Side-chain changes in a minibinder against a Pseudomonas LysR-family protein

The target is a regulatory helix-turn-helix protein of the LysR family, from Pseudomonas.

Target sequence: MGAEAALLRESLLSELDLNLLLTFAVLYRECSVSKAARCLRLGQPAVSNALARLRLYFNDPLFKRGYRRMNPTAKATRIAEAIFPALQGVQEALRCAGSTCAPQR

Starting binder sequence: SELEELKRYLRREVERLVREYPDNLDAADILAFQLLNDMLDALEEKLKRAGVPEEDRERFLRQVDEELKEIVEEVIEEARRELRRRNQ

The two are predicted to dock like this:
């Protein structure tokens, strides 16, 4: 149950701003800097800078220019396959932690 | 022409992005291509309201894309060459 949660590798996790993973996930879903910026309530420059930082970290373009959209690379798709379930797990944990079975008012 | 005006506008904006992000040309490149894609989306909406059939809209938008992306590539590549030259 909690064995994997007890074995966090802080050095690996601290090398990447975890908010960049959210930005990556939204970029992957939207395939557009402007749409991702709106979803995240950020300016396009902030999203562009985030993508540039993600490119350095993963040593991959992650998204290439395409006609009227961005096209994910094969590596971006593999990252998304790992990241989306992880983010969904965090989201579920936060929702459950915020809910209580306290007596009704 | 309308296409030549779009080309001039895009060139000015990409040159501005390069000046604004001199140490992060990857960010400038990302923003430049997003601007191009946003311009294509706006053009499609204009063509839709004018009643242009989808096949004709797609053909025209792809032609515009091909011509405009060369401007982005040219401006960004020149900026990358200049940065490499200054770092030698």
């Amino acid at each position: 149950m909690g064995a994997e949660a007890a074995l966090l590798r802080e050095s690996l996790l601290s090398e990447l701003d975890l908010n960049l993973l959210l930005t990556f996930a939204v970029l992957y879903r939207e395939c557009s800097v402007s749409k991702a910026a709106r979803c995240l309530r950020l300016g396009q420059p902030a999203v562009s800078n985030a993508l540039a930082r993600l490119r350095l970290y993963f040593n991959d373009p992650l998204f290439k220019r395409g006609y009227r959209r961005m096209n994910p690379t094969a590596k971006a798709t593999r990252i998304a396959e790992a990241i989306f379930p992880a983010l969904q797990g965090v989201q579920e944990a936060l929702r459950c932690a915020g809910s209580t079975c306290a007596p009704q008012r | 022409s309308e296409l030549e005006e779009l080309k001039r506008y895009l060139r000015r904006e990409v040159e501005r992005l390069v000046r604004e992000y001199p140490d992060n040309l990857d960010a400038a490149d990302i923003l430049a291509f997003q601007l191009l894609n946003d311009m294509l989306d706006a053009l499609e909406e204009k063509l839709k309201r004018a009643g242009v059939p989808e096949e004709d809209r797609e053909r025209f938008l792809r032609q515009v894309d091909e011509e405009l992306k060369e401007i982005v590539e040219e401006v960004i590549e020149e900026a990358r060459r200049e940065l490499r030259r200054r770092n030698q």

None of these binders has been made or tested; all structures and binding effects are predictions.

Trial 1. The Phe33Leu/Asn37His variant is predicted to associate less readily than the parent sequence, here the starting binder. Both positions lie in binder helix 2. Leu33 still rests against target Arg65, while His37 hydrogen-bonds to the backbone of target Gly66 instead of Arg68. Binder Leu40 loses contact with target Tyr67. Either change could be responsible, and neither is kept.

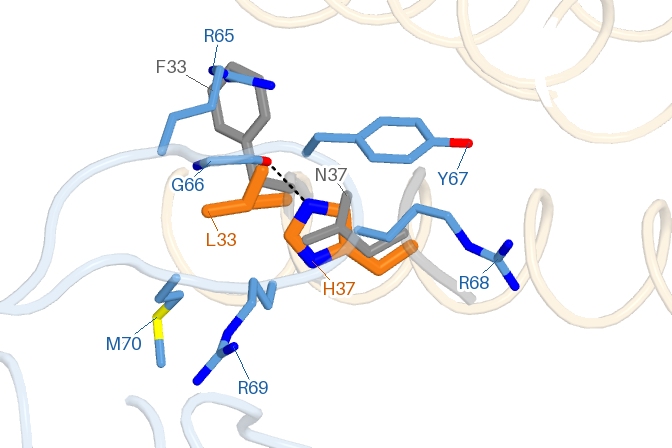
Phe33Leu/Asn37His beside target residues Arg65 to Met70, with old side chains in gray, new ones in orange and target residues in blue. Only one of the repeated predictions is pictured each time, with dashes for its possible hydrogen bonds; a bond that most other predictions lack is treated as absent in the text.

Trial 2. Leu31Val gives a weaker predicted binder than the parent sequence. Leu31, in helix 2, lies against target Gln44, Pro45 and Ser48, whereas valine only grazes Ser48. The shorter side chain probably cannot reach across this helical surface.

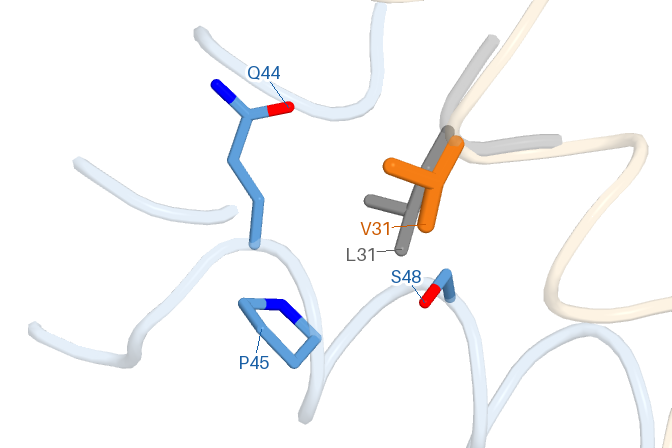
Leu31Val with target Gln44, Pro45 and Ser48.

Trial 3. Asp38Gly/Glu73Ser underperforms the parent sequence in modelled binding. Glycine in helix 2 gives up the hydrogen bond to target Ser34, and serine in helix 3 gives up the salt bridge to target Arg65. Glycine also tends to destabilize helices, but these costs cannot be separated.

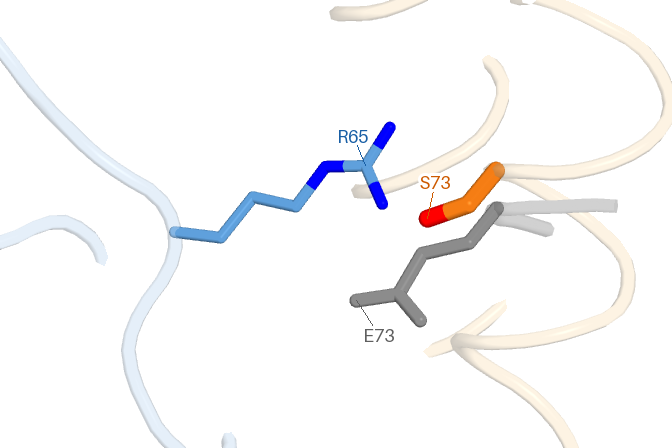
Glu73Ser with target Arg65.

Trial 4. Gln34Arg is expected to reduce affinity sharply. Gln34, in helix 2, fits against target Val33 and Ser34, hydrogen-bonding to the backbone of the first and to the second. The variant yields no reliable bound structure. Arginine is longer, charged and unable to accept hydrogen bonds with its side chain, so it plausibly misfits this site.

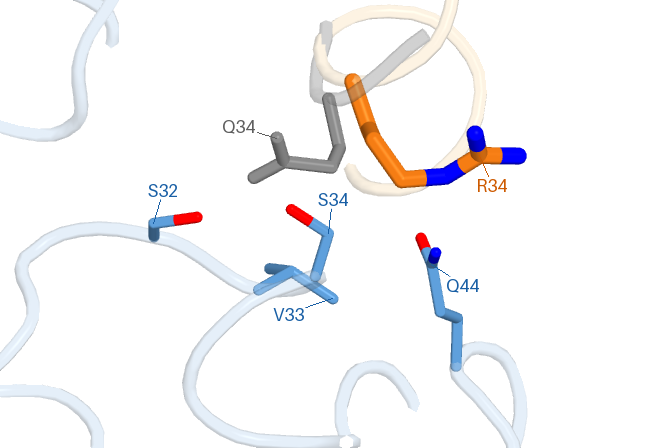
Gln34Arg with target Ser32, Val33, Ser34 and Gln44.

Trial 5. With Phe33Trp, the binder is predicted to associate more readily than the parent sequence. Both rings lie against target Arg65, but the larger indole may offer a better surface for a cation–π interaction. Binder Asn37 gains hydrogen bonds to target Arg65 and the Gly66 backbone, and binder Asp65 replaces Glu73 as the arginine's salt-bridge partner. This variant becomes the parent sequence.

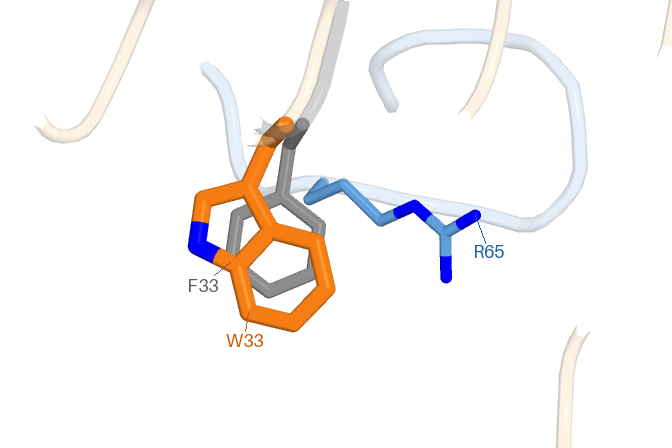
Phe33Trp with target Arg65.

Trial 6. Leu40Arg/Asp65Asn is a far weaker binder than the parent sequence in the prediction. Leu40, in helix 2, touches target Tyr67 and Arg68, while Asp65, in helix 3, touches Tyr67 and pairs with target Arg65. No dependable complex emerges for the variant. Both changes make the binder more positive beside target arginines, a likely penalty.

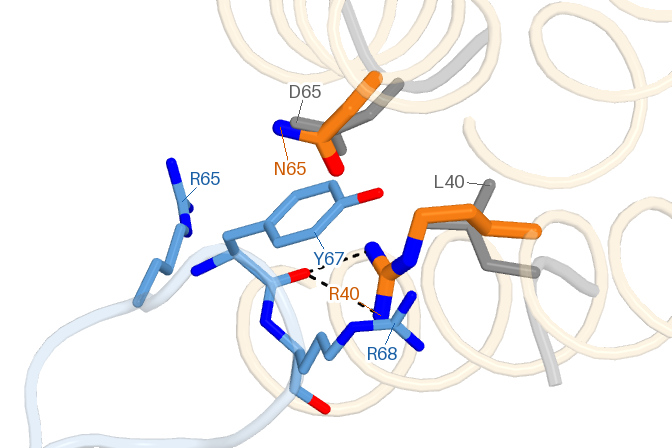
Leu40Arg/Asp65Asn with target Arg65, Tyr67 and Arg68.

Trial 7. Leu36Gln/Lys69Ile falls short of the parent sequence in computed binding. In helix 2, Gln36 only brushes target Arg65, as leucine did; in helix 3, Ile69 makes fuller contact with it than lysine did. Binder Asp29 gains a salt bridge to this arginine, but Asp65 loses its own, and Asn37 loses its bonds to target Arg65 and Gly66. The new contacts apparently do not compensate.

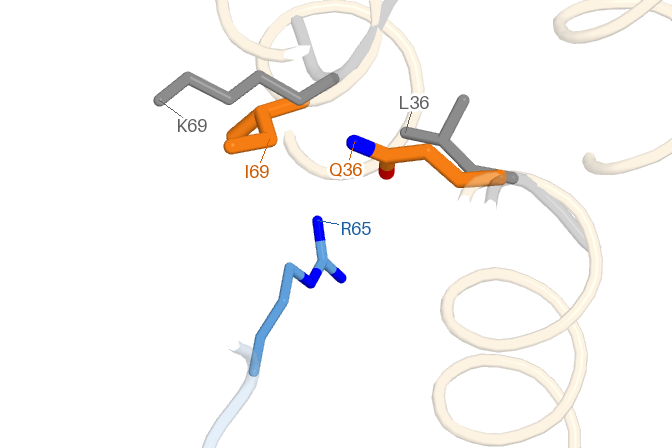
Leu36Gln/Lys69Ile with target Arg65.

Trial 8. Ile30Asp/Arg62Met brings a large drop in predicted affinity. Ile30, in helix 2, covers target Ser48, Leu51, Ala52 and Arg55; aspartate exchanges all this for a salt bridge to Arg55. Met62, in helix 3, retains contact with target Tyr67, while binder Asn37 loses its bond to target Gly66. Lost hydrophobic packing is the likeliest cause, although it is not isolated.

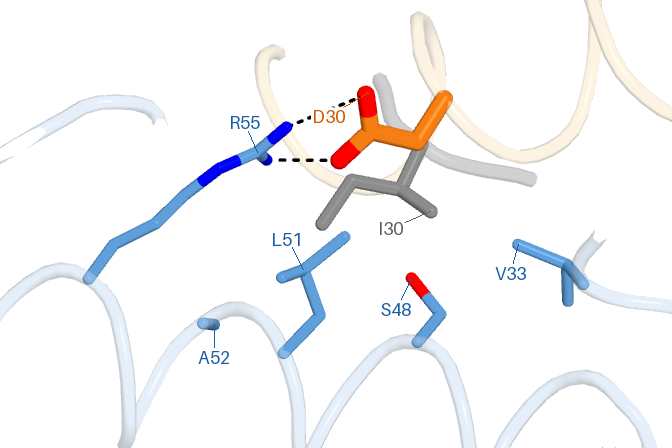
Ile30Asp with target Val33, Ser48, Leu51, Ala52 and Arg55.

Trial 9. The Trp33Tyr variant is expected to associate less readily than the parent sequence. Tyrosine still lies against target Arg65, so the contacts do not explain the difference. Since phenylalanine also trails tryptophan, ring size may matter.

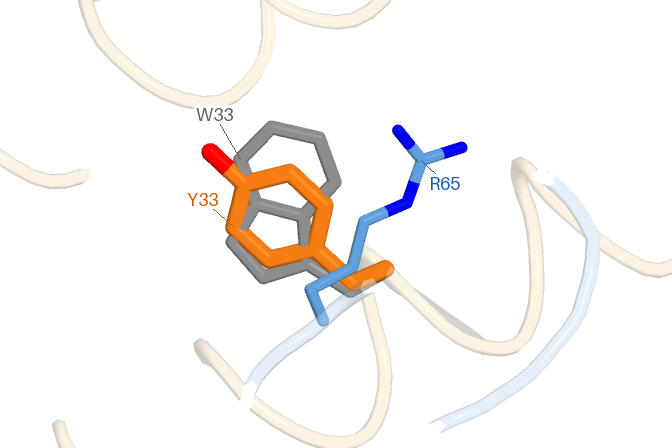
Trp33Tyr with target Arg65.

Trial 10. Leu61Phe makes a much weaker predicted binder than the parent sequence. Leu61, in helix 3, touches target Tyr67 and Arg68, but phenylalanine meets only Tyr67. That tyrosine also loses its contact with binder Leu40 and its hydrogen bond to binder Glu58, suggesting that the bulkier ring displaces it.

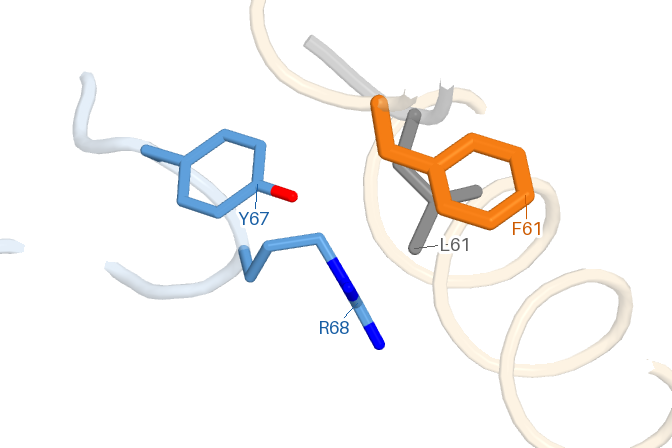
Leu61Phe with target Tyr67 and Arg68.

Trial 11. Ala50Glu roughly matches the parent sequence in modelled binding. Neither side chain at this helix 2 position makes lasting contact with the target, which probably explains the tolerance. The change is not kept.

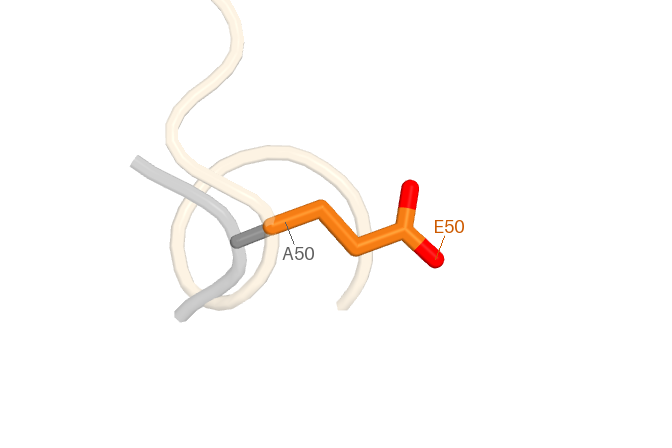
Ala50Glu, with no target residue near enough to draw.

Trial 12. Glu44Thr/Glu58Asp is computed to lower affinity. Thr44, in helix 2, still touches target Arg68, but a hydrogen bond replaces the salt bridge. Asp58, in helix 3, keeps the hydrogen bond to target Tyr67 without resting against it. Lost charge pairing, shorter reach or both may account for the result.

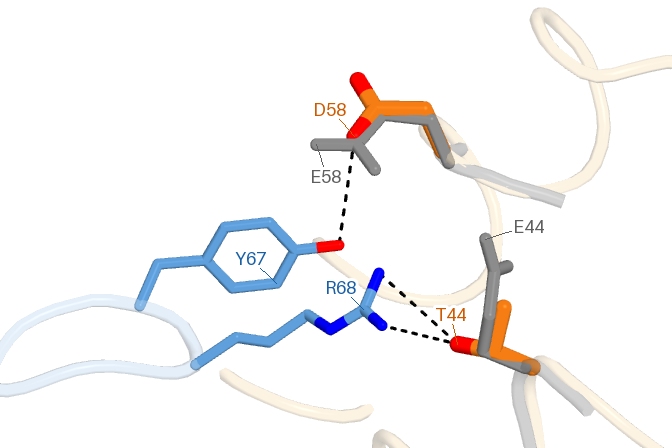
Glu44Thr/Glu58Asp with target Tyr67 and Arg68.

Trial 13. Leu61Trp is predicted to associate far less readily than the parent sequence. Where leucine fits against target Tyr67 and Arg68, tryptophan leaves the binding arrangement uncertain. Together with phenylalanine, this suggests too little room for an aromatic ring.

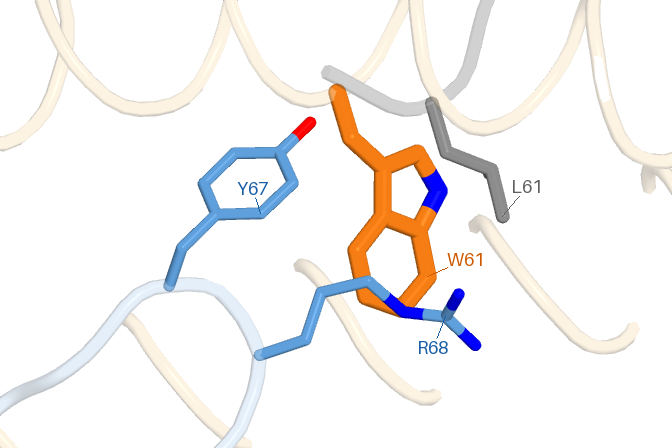
Leu61Trp with target Tyr67 and Arg68.

Trial 14. Tyr21Arg/Arg62Pro is about level with the parent sequence in predicted binding. Binder position 21, in a loop, only skims target Pro45 with either side chain. Pro62 keeps contact with target Tyr67, although binder Glu58 loses its hydrogen bond there. Proline usually strains a helix, so the tolerance deserves caution. Neither change is kept.

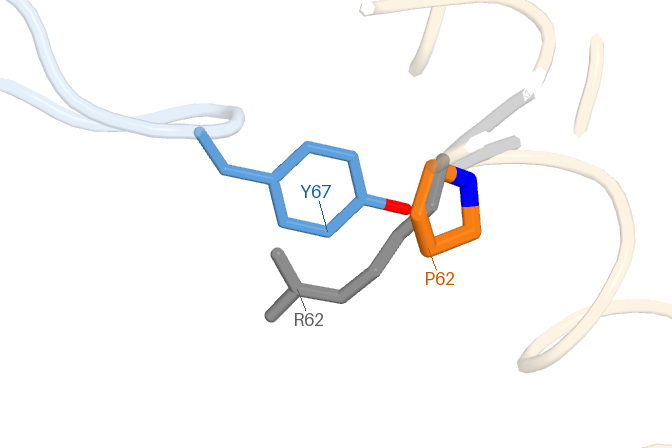
Arg62Pro with target Tyr67.

Trial 15. Lys69Leu greatly underperforms the parent sequence in computed binding. Both side chains make only marginal contact with target Arg65. Binder Trp33 gains contacts with target Phe63, Lys64 and Met70, but hydrogen bonds from binder Asn37 to target Gly66 and binder Asp38 to target Ser34 disappear. The effect seems indirect, and the Ile69 variant shows a similar shift around Trp33 and Asn37.

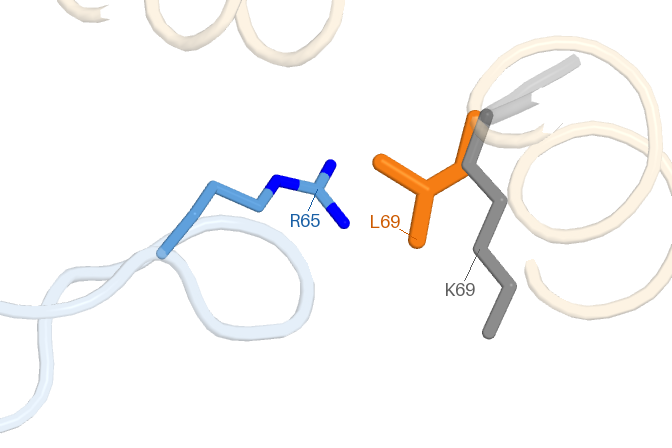
Lys69Leu with target Arg65.

Trial 16. Asp26Thr/Glu44Asp is predicted to enhance affinity. In helix 2, Thr26 settles against target Ala52, which aspartate hardly reached, and Asp44 preserves the contact and salt bridge with target Arg68. Binder Gln34 gains a hydrogen bond to target Ser32. Threonine's methyl group may suit the nonpolar alanine, but neither change can be credited alone. Both are kept.

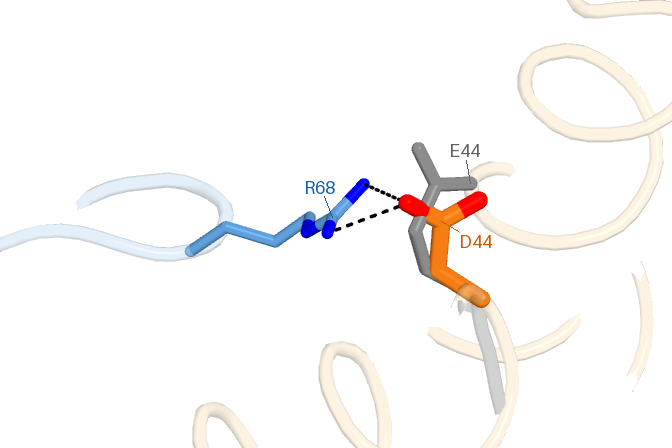
Glu44Asp with target Arg68.

The best design overall carries Asp26Thr/Phe33Trp/Glu44Asp. It has a confidently modelled interface and is predicted to bind far better than the starting binder.

Final binder sequence: SELEELKRYLRREVERLVREYPDNLTAADILAWQLLNDMLDALDEKLKRAGVPEEDRERFLRQVDEELKEIVEEVIEEARRELRRRNQ

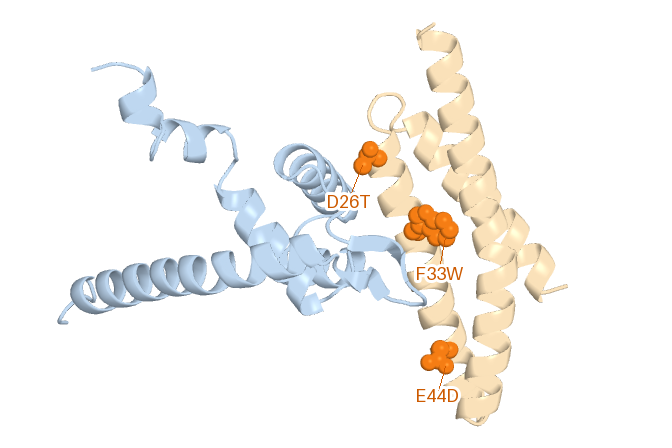
The final complex, with the target in pale blue, the binder in pale orange and the side chains that differ from the start as orange spheres.

Against the target's helices, the predictions favor hydrophobic side chains with enough reach: binder Ile30 on the patch around Leu51, and Leu31 beside Pro45. Binder Thr26 on target Ala52 also appears suitable. Around target Ser32 to Ser34, they favor hydrogen-bonding partners, above all binder Gln34, accompanied by Asp38.

Along the target stretch from Arg65 to Arg68, they favor binder Trp33 against Arg65, Asn37 bonding to the backbone, and Leu40 and Leu61 against Tyr67. Acidic binder residues complement the arginines, with Asp65 pairing with Arg65, and Asp41, Asp44 and Glu58 with Arg68.

The predictions argue against arginine at binder position 34, aromatic rings at 61, a shorter side chain at 31 and aliphatic replacements for Lys69. Paired changes also suggest avoiding charge at 30 or 40 and the loss of acids facing the target's arginines. Extra contacts alone are a poor guide when the hydrogen bonds around binder Asn37 are lost.